Substitutions in a nanobody directed at a HigA antidote protein

The starting design was a 121-residue nanobody (VHH) that sat against a largely helical surface of its target, a bacterial addiction module antidote protein of the HigA family. All structures and binding effects described here, however plausible, were computed and not measured.

Target sequence: MSVIQPTHPGEILREEFLKPMGITPYRLAKDIGVPANRITAIIKEQRRISAETALLLSRYFGVSDSLWSNLQAHYNLEVAKDALGEKLKTIPTCQHQPPISHLTD

Starting design: EVQLVESGGGVVQPGGSLRLSCAASGFTVSTAFMSWVRQAPGKGPEWVSWIFKFKGYTFYADSVKGRFTISRDNSKNTLYLQMNSLRPEDTALYYCARDENLKYGGPPDYSSQGTLVTVSS

Co-folded model of the target and the binder:
């Protein structure tokens, strides 16, 4: 269980990219060809970053194609862990051994 | 020229603590995306922790959350990794890296040579 509040990828976009570079959400939306309300919803942490939007952002900012998708996946997992809380500890680990690969060993 | 020089590795008992340092030259650590990576014997590199450049948001691998803390001291141009409650599976070569492309699992732009951390009784 993480005790650290999960960081939404919209917070990273806003605080680590847009603000330091002086780029408005409107300019970003225009430059990558998406509706402005998509960008504003993301930076308000009200909307996830889809794979399509992730690729556009990666191209625009010159970063790895997987950056935004990985940040989104990390956020989703941390939120789910927090929501499950103590329930996650009650899930038993499977005691069944994986099938043995007799033909390729 | 960009250089990263790490220090602070060594041998420690399980449950012990170490603090790794990574002194940077040729750039300012607060202007770069910085990370710690480790490589256990016979295994591939494993990302450990990440610190973003402006606000300094931090991210950790699940295996080290709550035990390791990444930080930086901009006045000394140095990145740190505080490692607490060390376990034998933390044994690895640890190095710091600058990754302006923010690639998960890919090679960084620059990396240090690494410092060995051995956790054994």
């Amino acid at each position: 269980m993480s005790v650290i509040q999960p960081t939404h990828p919209g917070e990273i976009l806003r605080e680590e990219f847009l603000k330091p570079m002086g780029i408005t959400p409107y300019r970003l939306a225009k430059d990558i060809g998406v509706p402005a309300n998509r960008i504003t919803a993301i930076i308000k942490e009200q909307r996830r970053i889809s794979a399509e939007t992730a690729l556009l952002l990666s191209r625009y900012f010159g970063v790895s194609d997987s950056l935004w998708s990985n940040l989104q996946a990390h956020y989703n997992l941390e939120v789910a862990k927090d929501a499950l809380g103590e329930k996650l500890k009650t899930i038993p680990t499977c005691q069944h051994q994986p099938p043995i690969s007799h033909l390729t060993d | 020229e960009v250089q990263l020089v790490e220090s602070g590795g060594g041998v420690v008992q399980p449950g012990g603590s170490l603090r790794l340092s990574c002194a940077a030259s040729g750039f300012t650590v607060s202007t770069a995306f910085m990370s710690w990576v480790r490589q256990a014997p016979g295994k591939g590199p494993e990302w450990v922790s990440w610190i973003f450049k402006f606000k300094g948001y931090t991210f950790y691998a699940d295996s080290v959350k709550g035990r390791f803390t990444i930080s930086r001291d901009n006045s000394k141009n140095t990145l740190y990794l505080q490692m607490n409650s060390l376990r034998p599976e933390d044994t690895a070569l640890y190095y710091c890296a600058r990754d302006e492309n923010l690639k998960y699992g890919g090679p960084p732009d620059y990396s240090s040579q690494g410092t060995l951390v051995t956790v054994s009784s």

Numbering runs sequentially along each chain, not by an antibody scheme. The binder's F52, Y57 and F59 gathered around target I12, while the backbone of binder residues 53 to 55 hydrogen-bonded to target E16. The binder's W50 and L102 lay against target L67, and its K55, D62 and K65 formed salt bridges with target E15, K81 and E78, respectively. Each variant was made from, and compared with, the best design so far, called the incumbent. All substitutions were on the binder.

1. F33Y, E100A and N101I were made together. F33 had grazed target E16, E100 had no lasting contact, and N101 had brushed target G62, V63 and S64. Once they were introduced, the predicted interaction persisted about unaltered, and the starting design remained the incumbent. Y33 only skimmed target F17, and I101 target L67, suggesting that these side chains contributed little here.

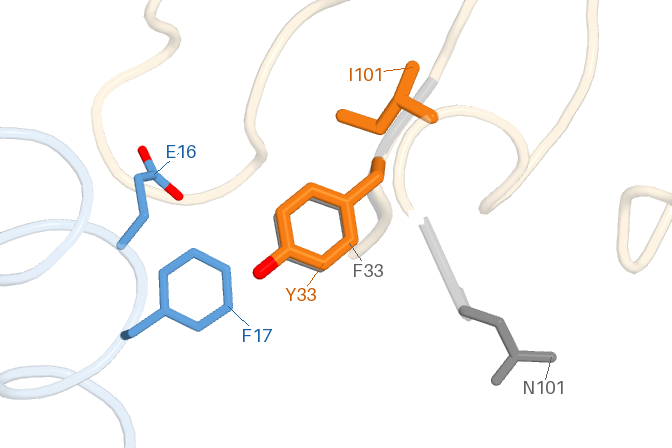
N101I and F33Y near target E16 and F17, with the old binder laid onto the new pose, old side chains gray, new ones orange and target residues blue. The close-ups each come from a single predicted structure, whose polar contacts are dashed; only those that persist from model to model count as bonds in the text.

2. F52I replaced a ring that rested on target I12 and E16. The variant was predicted to be impaired in binding and was set aside. It could not be placed reliably on the target, so one can only infer that branched isoleucine was a poor substitute for the flat ring.

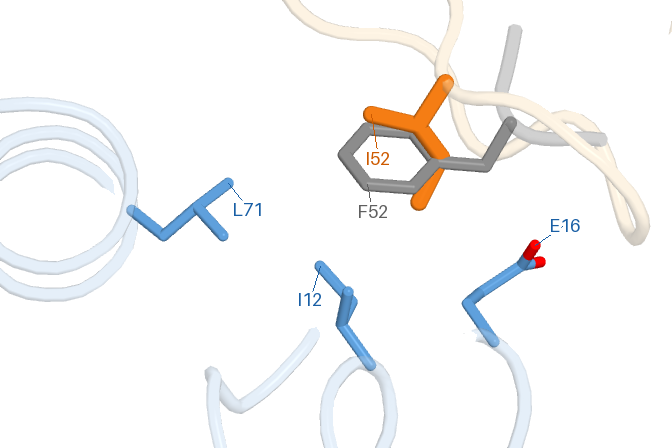
F52I with target I12, E16 and L71.

3. F59M changed a residue that lay against target T7, I12, L71 and H74. Predicted binding under F59M was impaired. No dependable arrangement of the complex emerged; a flexible chain may have covered this broad patch less well than a ring.

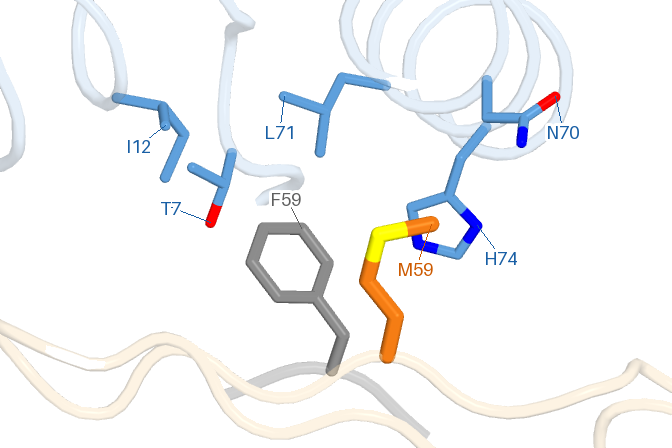
F59M with target T7, I12, N70, L71 and H74.

4. F54G removed a side chain that leaned on target E16 and P20, at a position whose backbone hydrogen-bonded to E16. Computed binding was down against the incumbent. The variant's placement was uncertain, but glycine would offer P20 no side chain and might loosen the loop.

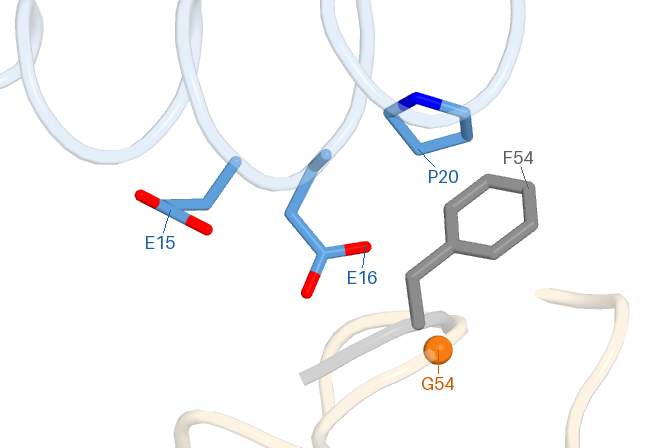
F54G laid onto the earlier pose, with target E15, E16 and P20.

5. F52V put a small branched residue in place of the ring on target I12 and E16. Once it was introduced, the modelled interaction weakened. No trustworthy pose resulted, and valine, like isoleucine, probably lacked the ring's reach and shape.

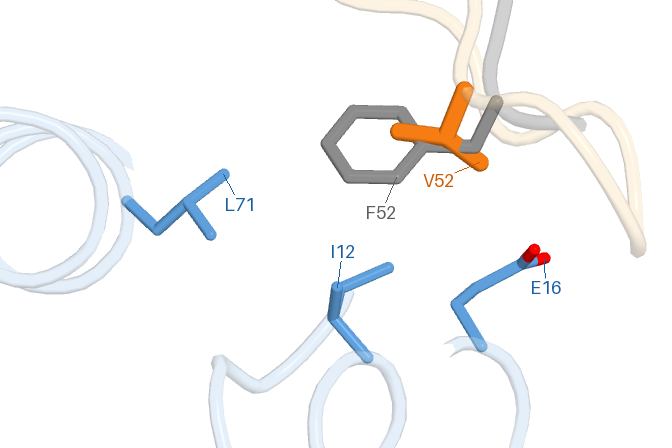
F52V with target I12, E16 and L71.

6. F59T exchanged the ring spanning target T7, I12, L71 and H74 for a short polar side chain. In predicted binding, this variant was impaired. Its position on the target was unresolved, though lost nonpolar surface was a likely cause.

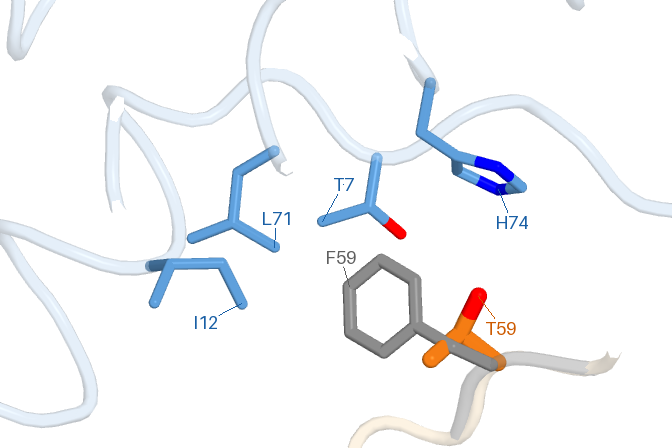
F59T laid onto the earlier pose, with target T7, I12, L71 and H74.

7. K55S replaced a lysine that lay along target E15, formed a salt bridge with it, and hydrogen-bonded through its backbone to target E16. Binding under K55S was predicted to suffer. The new contacts could not be established, but short, neutral serine cannot make the salt bridge, which plausibly mattered.

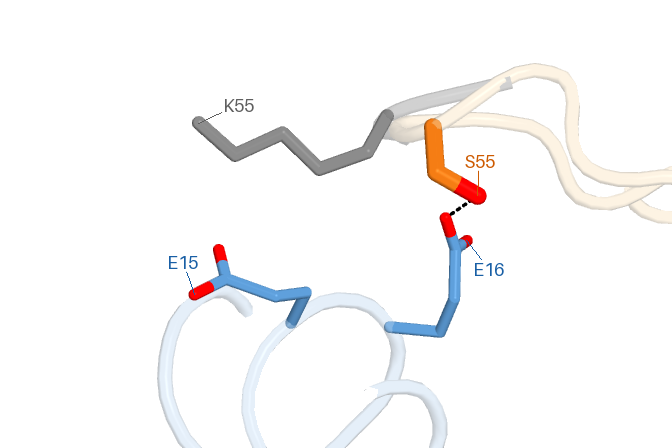
K55S with target E15 and E16.

8. L102Y enlarged a residue seated on target F17, V63 and L67. Predicted binding was far up against the incumbent, and this variant took its place. Y102 met the same residues, so the likely gain was a fuller fit of the broad ring to this hydrophobic patch.

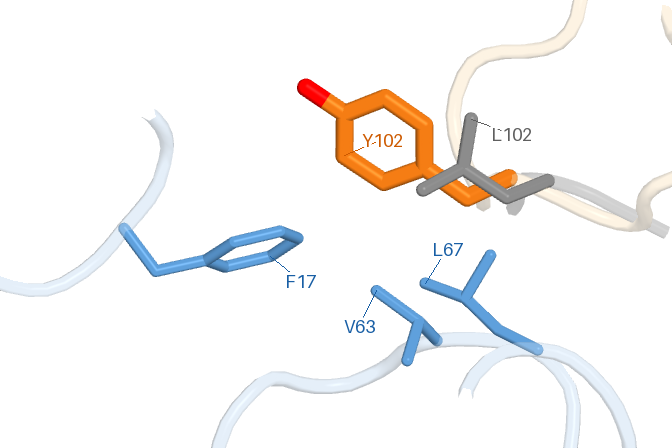
L102Y with target F17, V63 and L67.

9. F59L, made with Y102 now in place, altered the ring on target T7, I12, L71 and H74. Once it was introduced, the computed interaction weakened greatly. L59 reached only target T7; binder F52 also lost the contact with target L71 that it had in the incumbent, and binder K55 no longer lay along target E15. Hydrophobicity alone seemed insufficient here.

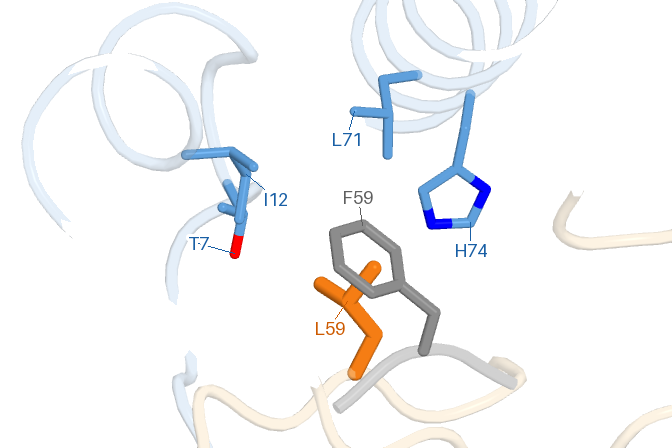
F59L with target T7, I12, L71 and H74.

10. F52H placed a smaller, polar ring where phenylalanine touched target I12, E16 and L71. The variant's predicted binding was severely impaired. It had no well-defined pose, and histidine was probably too polar for a site lined by isoleucine and leucine.

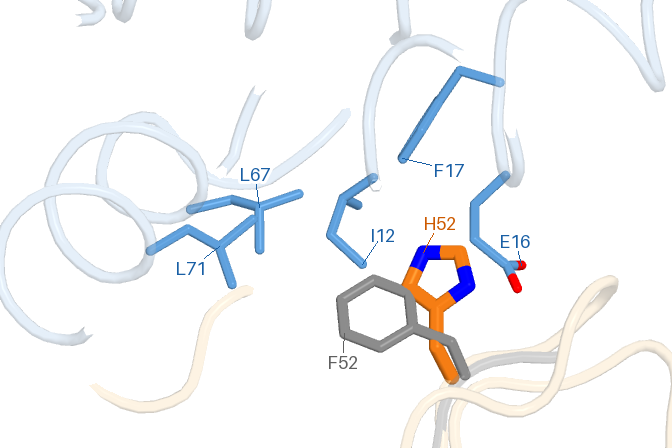
F52H laid onto the earlier pose, with target I12, E16, F17, L67 and L71.

11. K55R, Y102F and Y104F came together. K55 had engaged target E15 and E16, Y102 had covered target F17, V63 and L67, and Y104 had rested on target L67 and N70. Modelled binding under these substitutions was greatly impaired. Each looked conservative, yet the complex could not be modelled with confidence. Losing the tyrosine hydroxyls may have mattered, but no single substitution could be blamed.

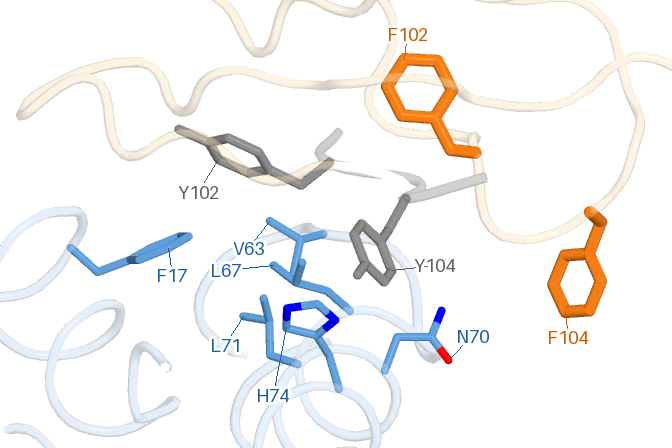
Y102F and Y104F laid onto the earlier pose, with target F17, V63, L67 and N70.

12. Y102H changed only the ring on target F17, V63 and L67. Expected binding was down against the incumbent. H102 left that patch and merely brushed target S64, consistent with a site that preferred a larger, more hydrophobic ring.

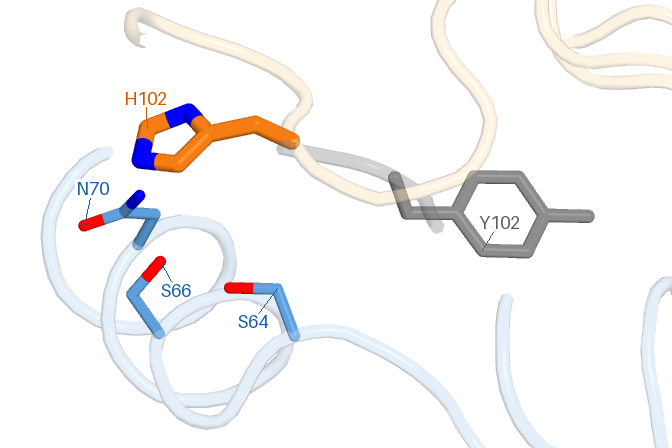
Y102H with target S64, S66 and N70, the old binder laid onto the new pose.

13. K55R, K103S and Y104M were combined. K55 had engaged target E15 and E16, K103 had leaned on target S64, and Y104 on target L67 and N70. Once they were introduced, the predicted interaction strengthened, and all three were carried forward. R55 kept the salt bridge and backbone hydrogen bond, though it no longer lay along E15 and came near the like charge of target K19. S103 lightly touched target S64, S66 and N70, while M104 settled against target L67 and L71. Methionine's fit to these leucines may have helped, but its effect was not isolated.

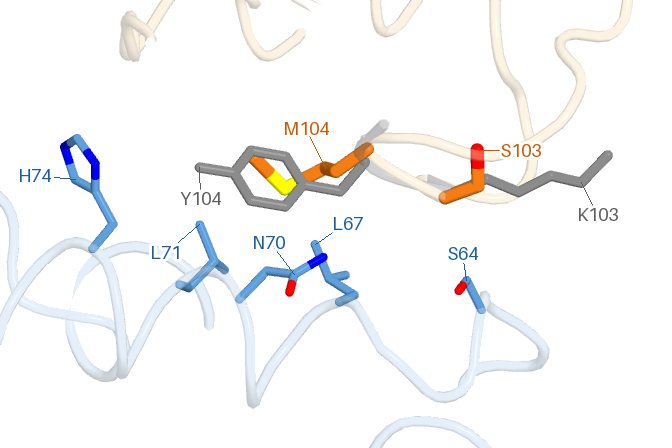
Y104M and K103S with target S64, L67, N70, L71 and H74.

14. G105Y added a ring where glycine had made no consistent contact. In computed binding the variant was improved, and it became the incumbent. Y105 rested against target N70, probably extending the interface over a residue that binder position 104 had covered earlier.

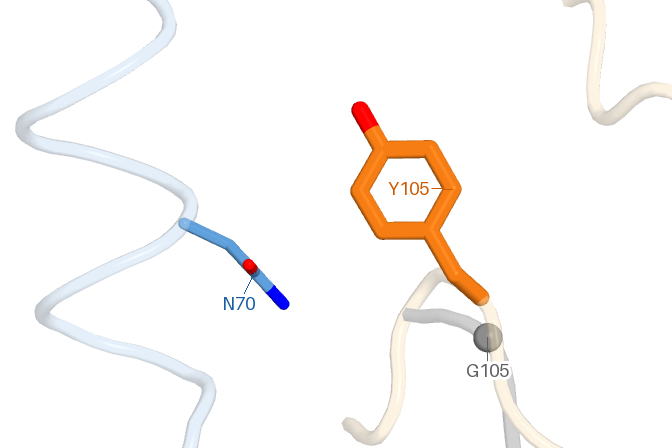
G105Y with target N70.

15. F54R put a positive charge in place of the ring on target E16 and P20. Predicted binding under F54R was impaired. R54 kept those contacts and the backbone hydrogen bond, and added a hydrogen bond to the backbone of target E16, so the contacts did not explain the decline.

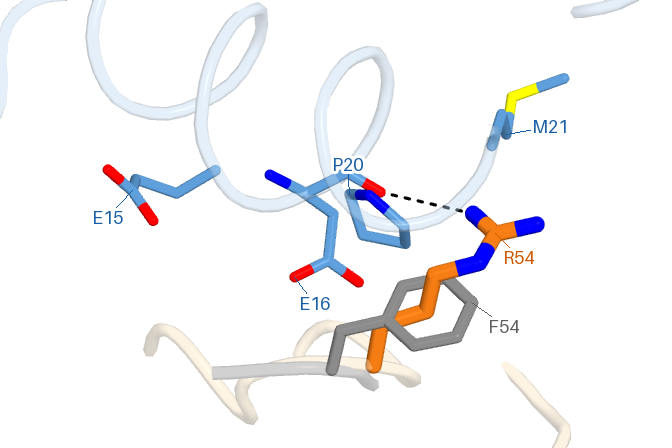
F54R with target E15, E16, P20 and M21.

16. K53V, N101F and Y102L were made together. In the incumbent, K53's backbone bonded to target E16, N101 shared a backbone-to-backbone hydrogen bond with target S64, and Y102 covered target F17, V63 and L67. Predicted binding was far down against the incumbent. V53 kept its bond, but F101 lost its own and only grazed target L67, while L102 just reached target N70. Given variant 8, the return to leucine probably contributed, although the others may have too.

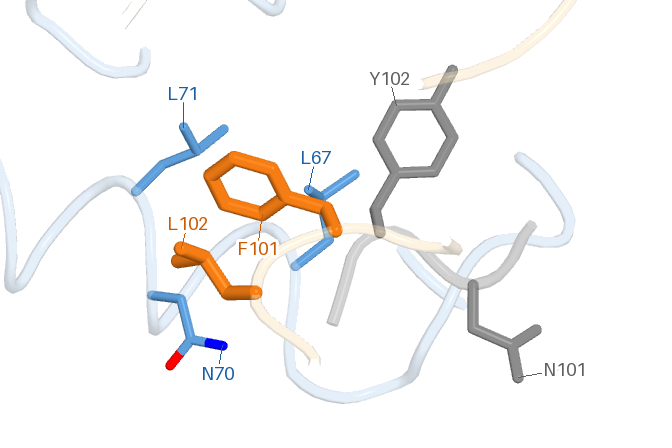
Y102L and N101F with target L67, N70 and L71, the old binder laid onto the new pose.

17. F54R, Y102F and Y105G changed the residues lying, respectively, on target E16 and P20, on the patch around target F17, and on target N70. Once they were introduced, the modelled interaction weakened sharply. R54 only skimmed target E16, F17 and M21, F102 moved to target N70, L71 and H74, and G105 held no stable contact. Binder K53 and N101 lost their backbone hydrogen bonds, and binder M104 left target L67. Variants 14 and 15 had already disfavored G105 and R54, so the share due to Y102F remained unclear.

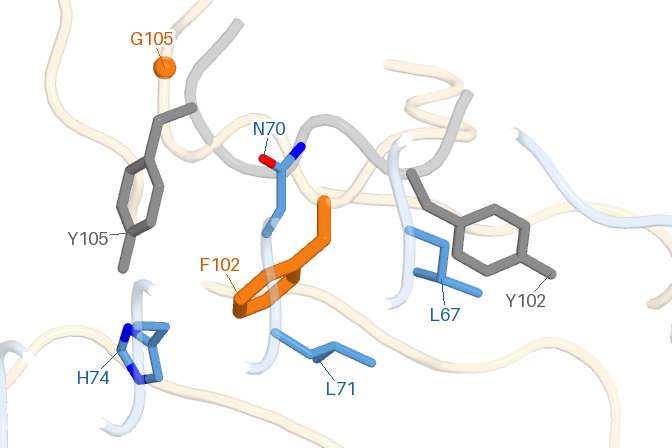
Y102F and Y105G with target L67, N70, L71 and H74, the old binder laid onto the new pose.

18. F52I was made again, now in an incumbent whose F52 touched target I12, E16 and L71. The variant was greatly impaired in predicted binding. Again no reliable placement emerged, suggesting that the gains elsewhere had not made this ring dispensable.

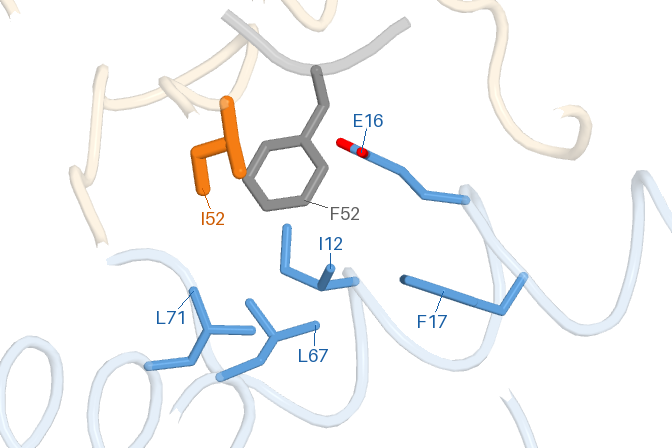
F52I with target I12, E16, F17, L67 and L71.

19. F59T was also repeated, replacing the ring on target T7, I12, L71 and H74. Computed binding under F59T was severely impaired. T59 hydrogen-bonded to target H74, but the ring's packing disappeared, as did the backbone bond from binder K53 to target E16. The polar contact apparently could not repay these losses.

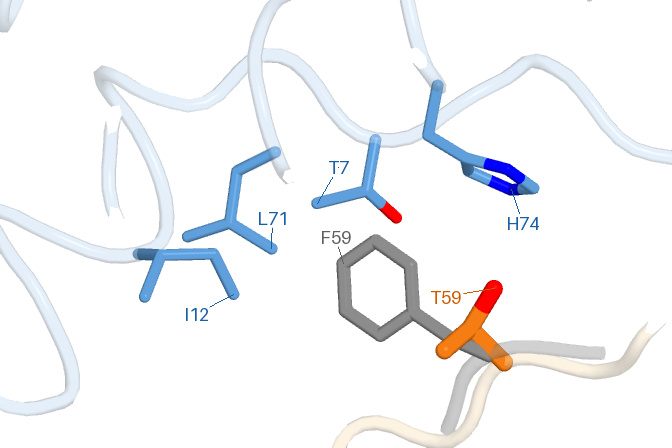
F59T with target T7, I12, L71 and H74.

The best design overall was variant 14, which carried K55R, L102Y, K103S, Y104M and G105Y. It was predicted to bind far better than the start, and its interface was modelled with confidence.

Final design: EVQLVESGGGVVQPGGSLRLSCAASGFTVSTAFMSWVRQAPGKGPEWVSWIFKFRGYTFYADSVKGRFTISRDNSKNTLYLQMNSLRPEDTALYYCARDENYSMYGPPDYSSQGTLVTVSS

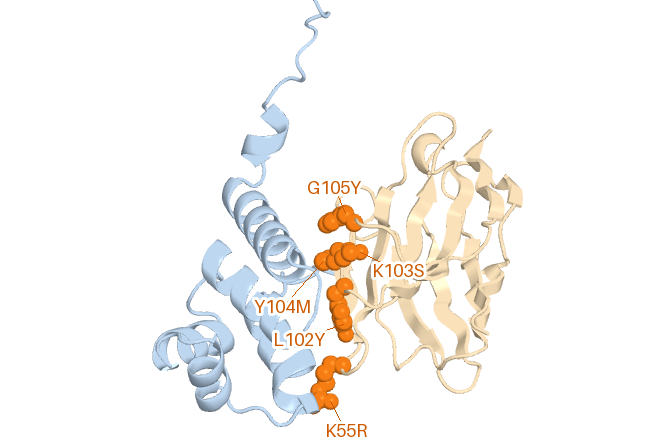
The final complex, with the target pale blue, the binder pale orange and the side chains that differ from the start as orange spheres.

Against this target, the predictions favored broad rings on the hydrophobic surface: binder F52 and F59 over target I12 and L71, binder F54 beside target P20, and binder Y102 on target F17, V63 and L67. They also favored binder Y105 against target N70. Binder M104 on target L67 and L71 was supported only as part of a combination.

The favored polar arrangement had the backbone of binder residues 53 to 56 hydrogen-bonded to target E16, and a positive side chain at binder position 55 paired with target E15. Binder Y57, D62 and K65 met target E11, K81 and E78 but were never varied, and binder N101, whose backbone bonded to target S64, was never varied alone. The predictions argued against aliphatic or polar replacements at binder positions 52 and 59, glycine or arginine at 54, serine at 55, and leucine or histidine in place of tyrosine at 102.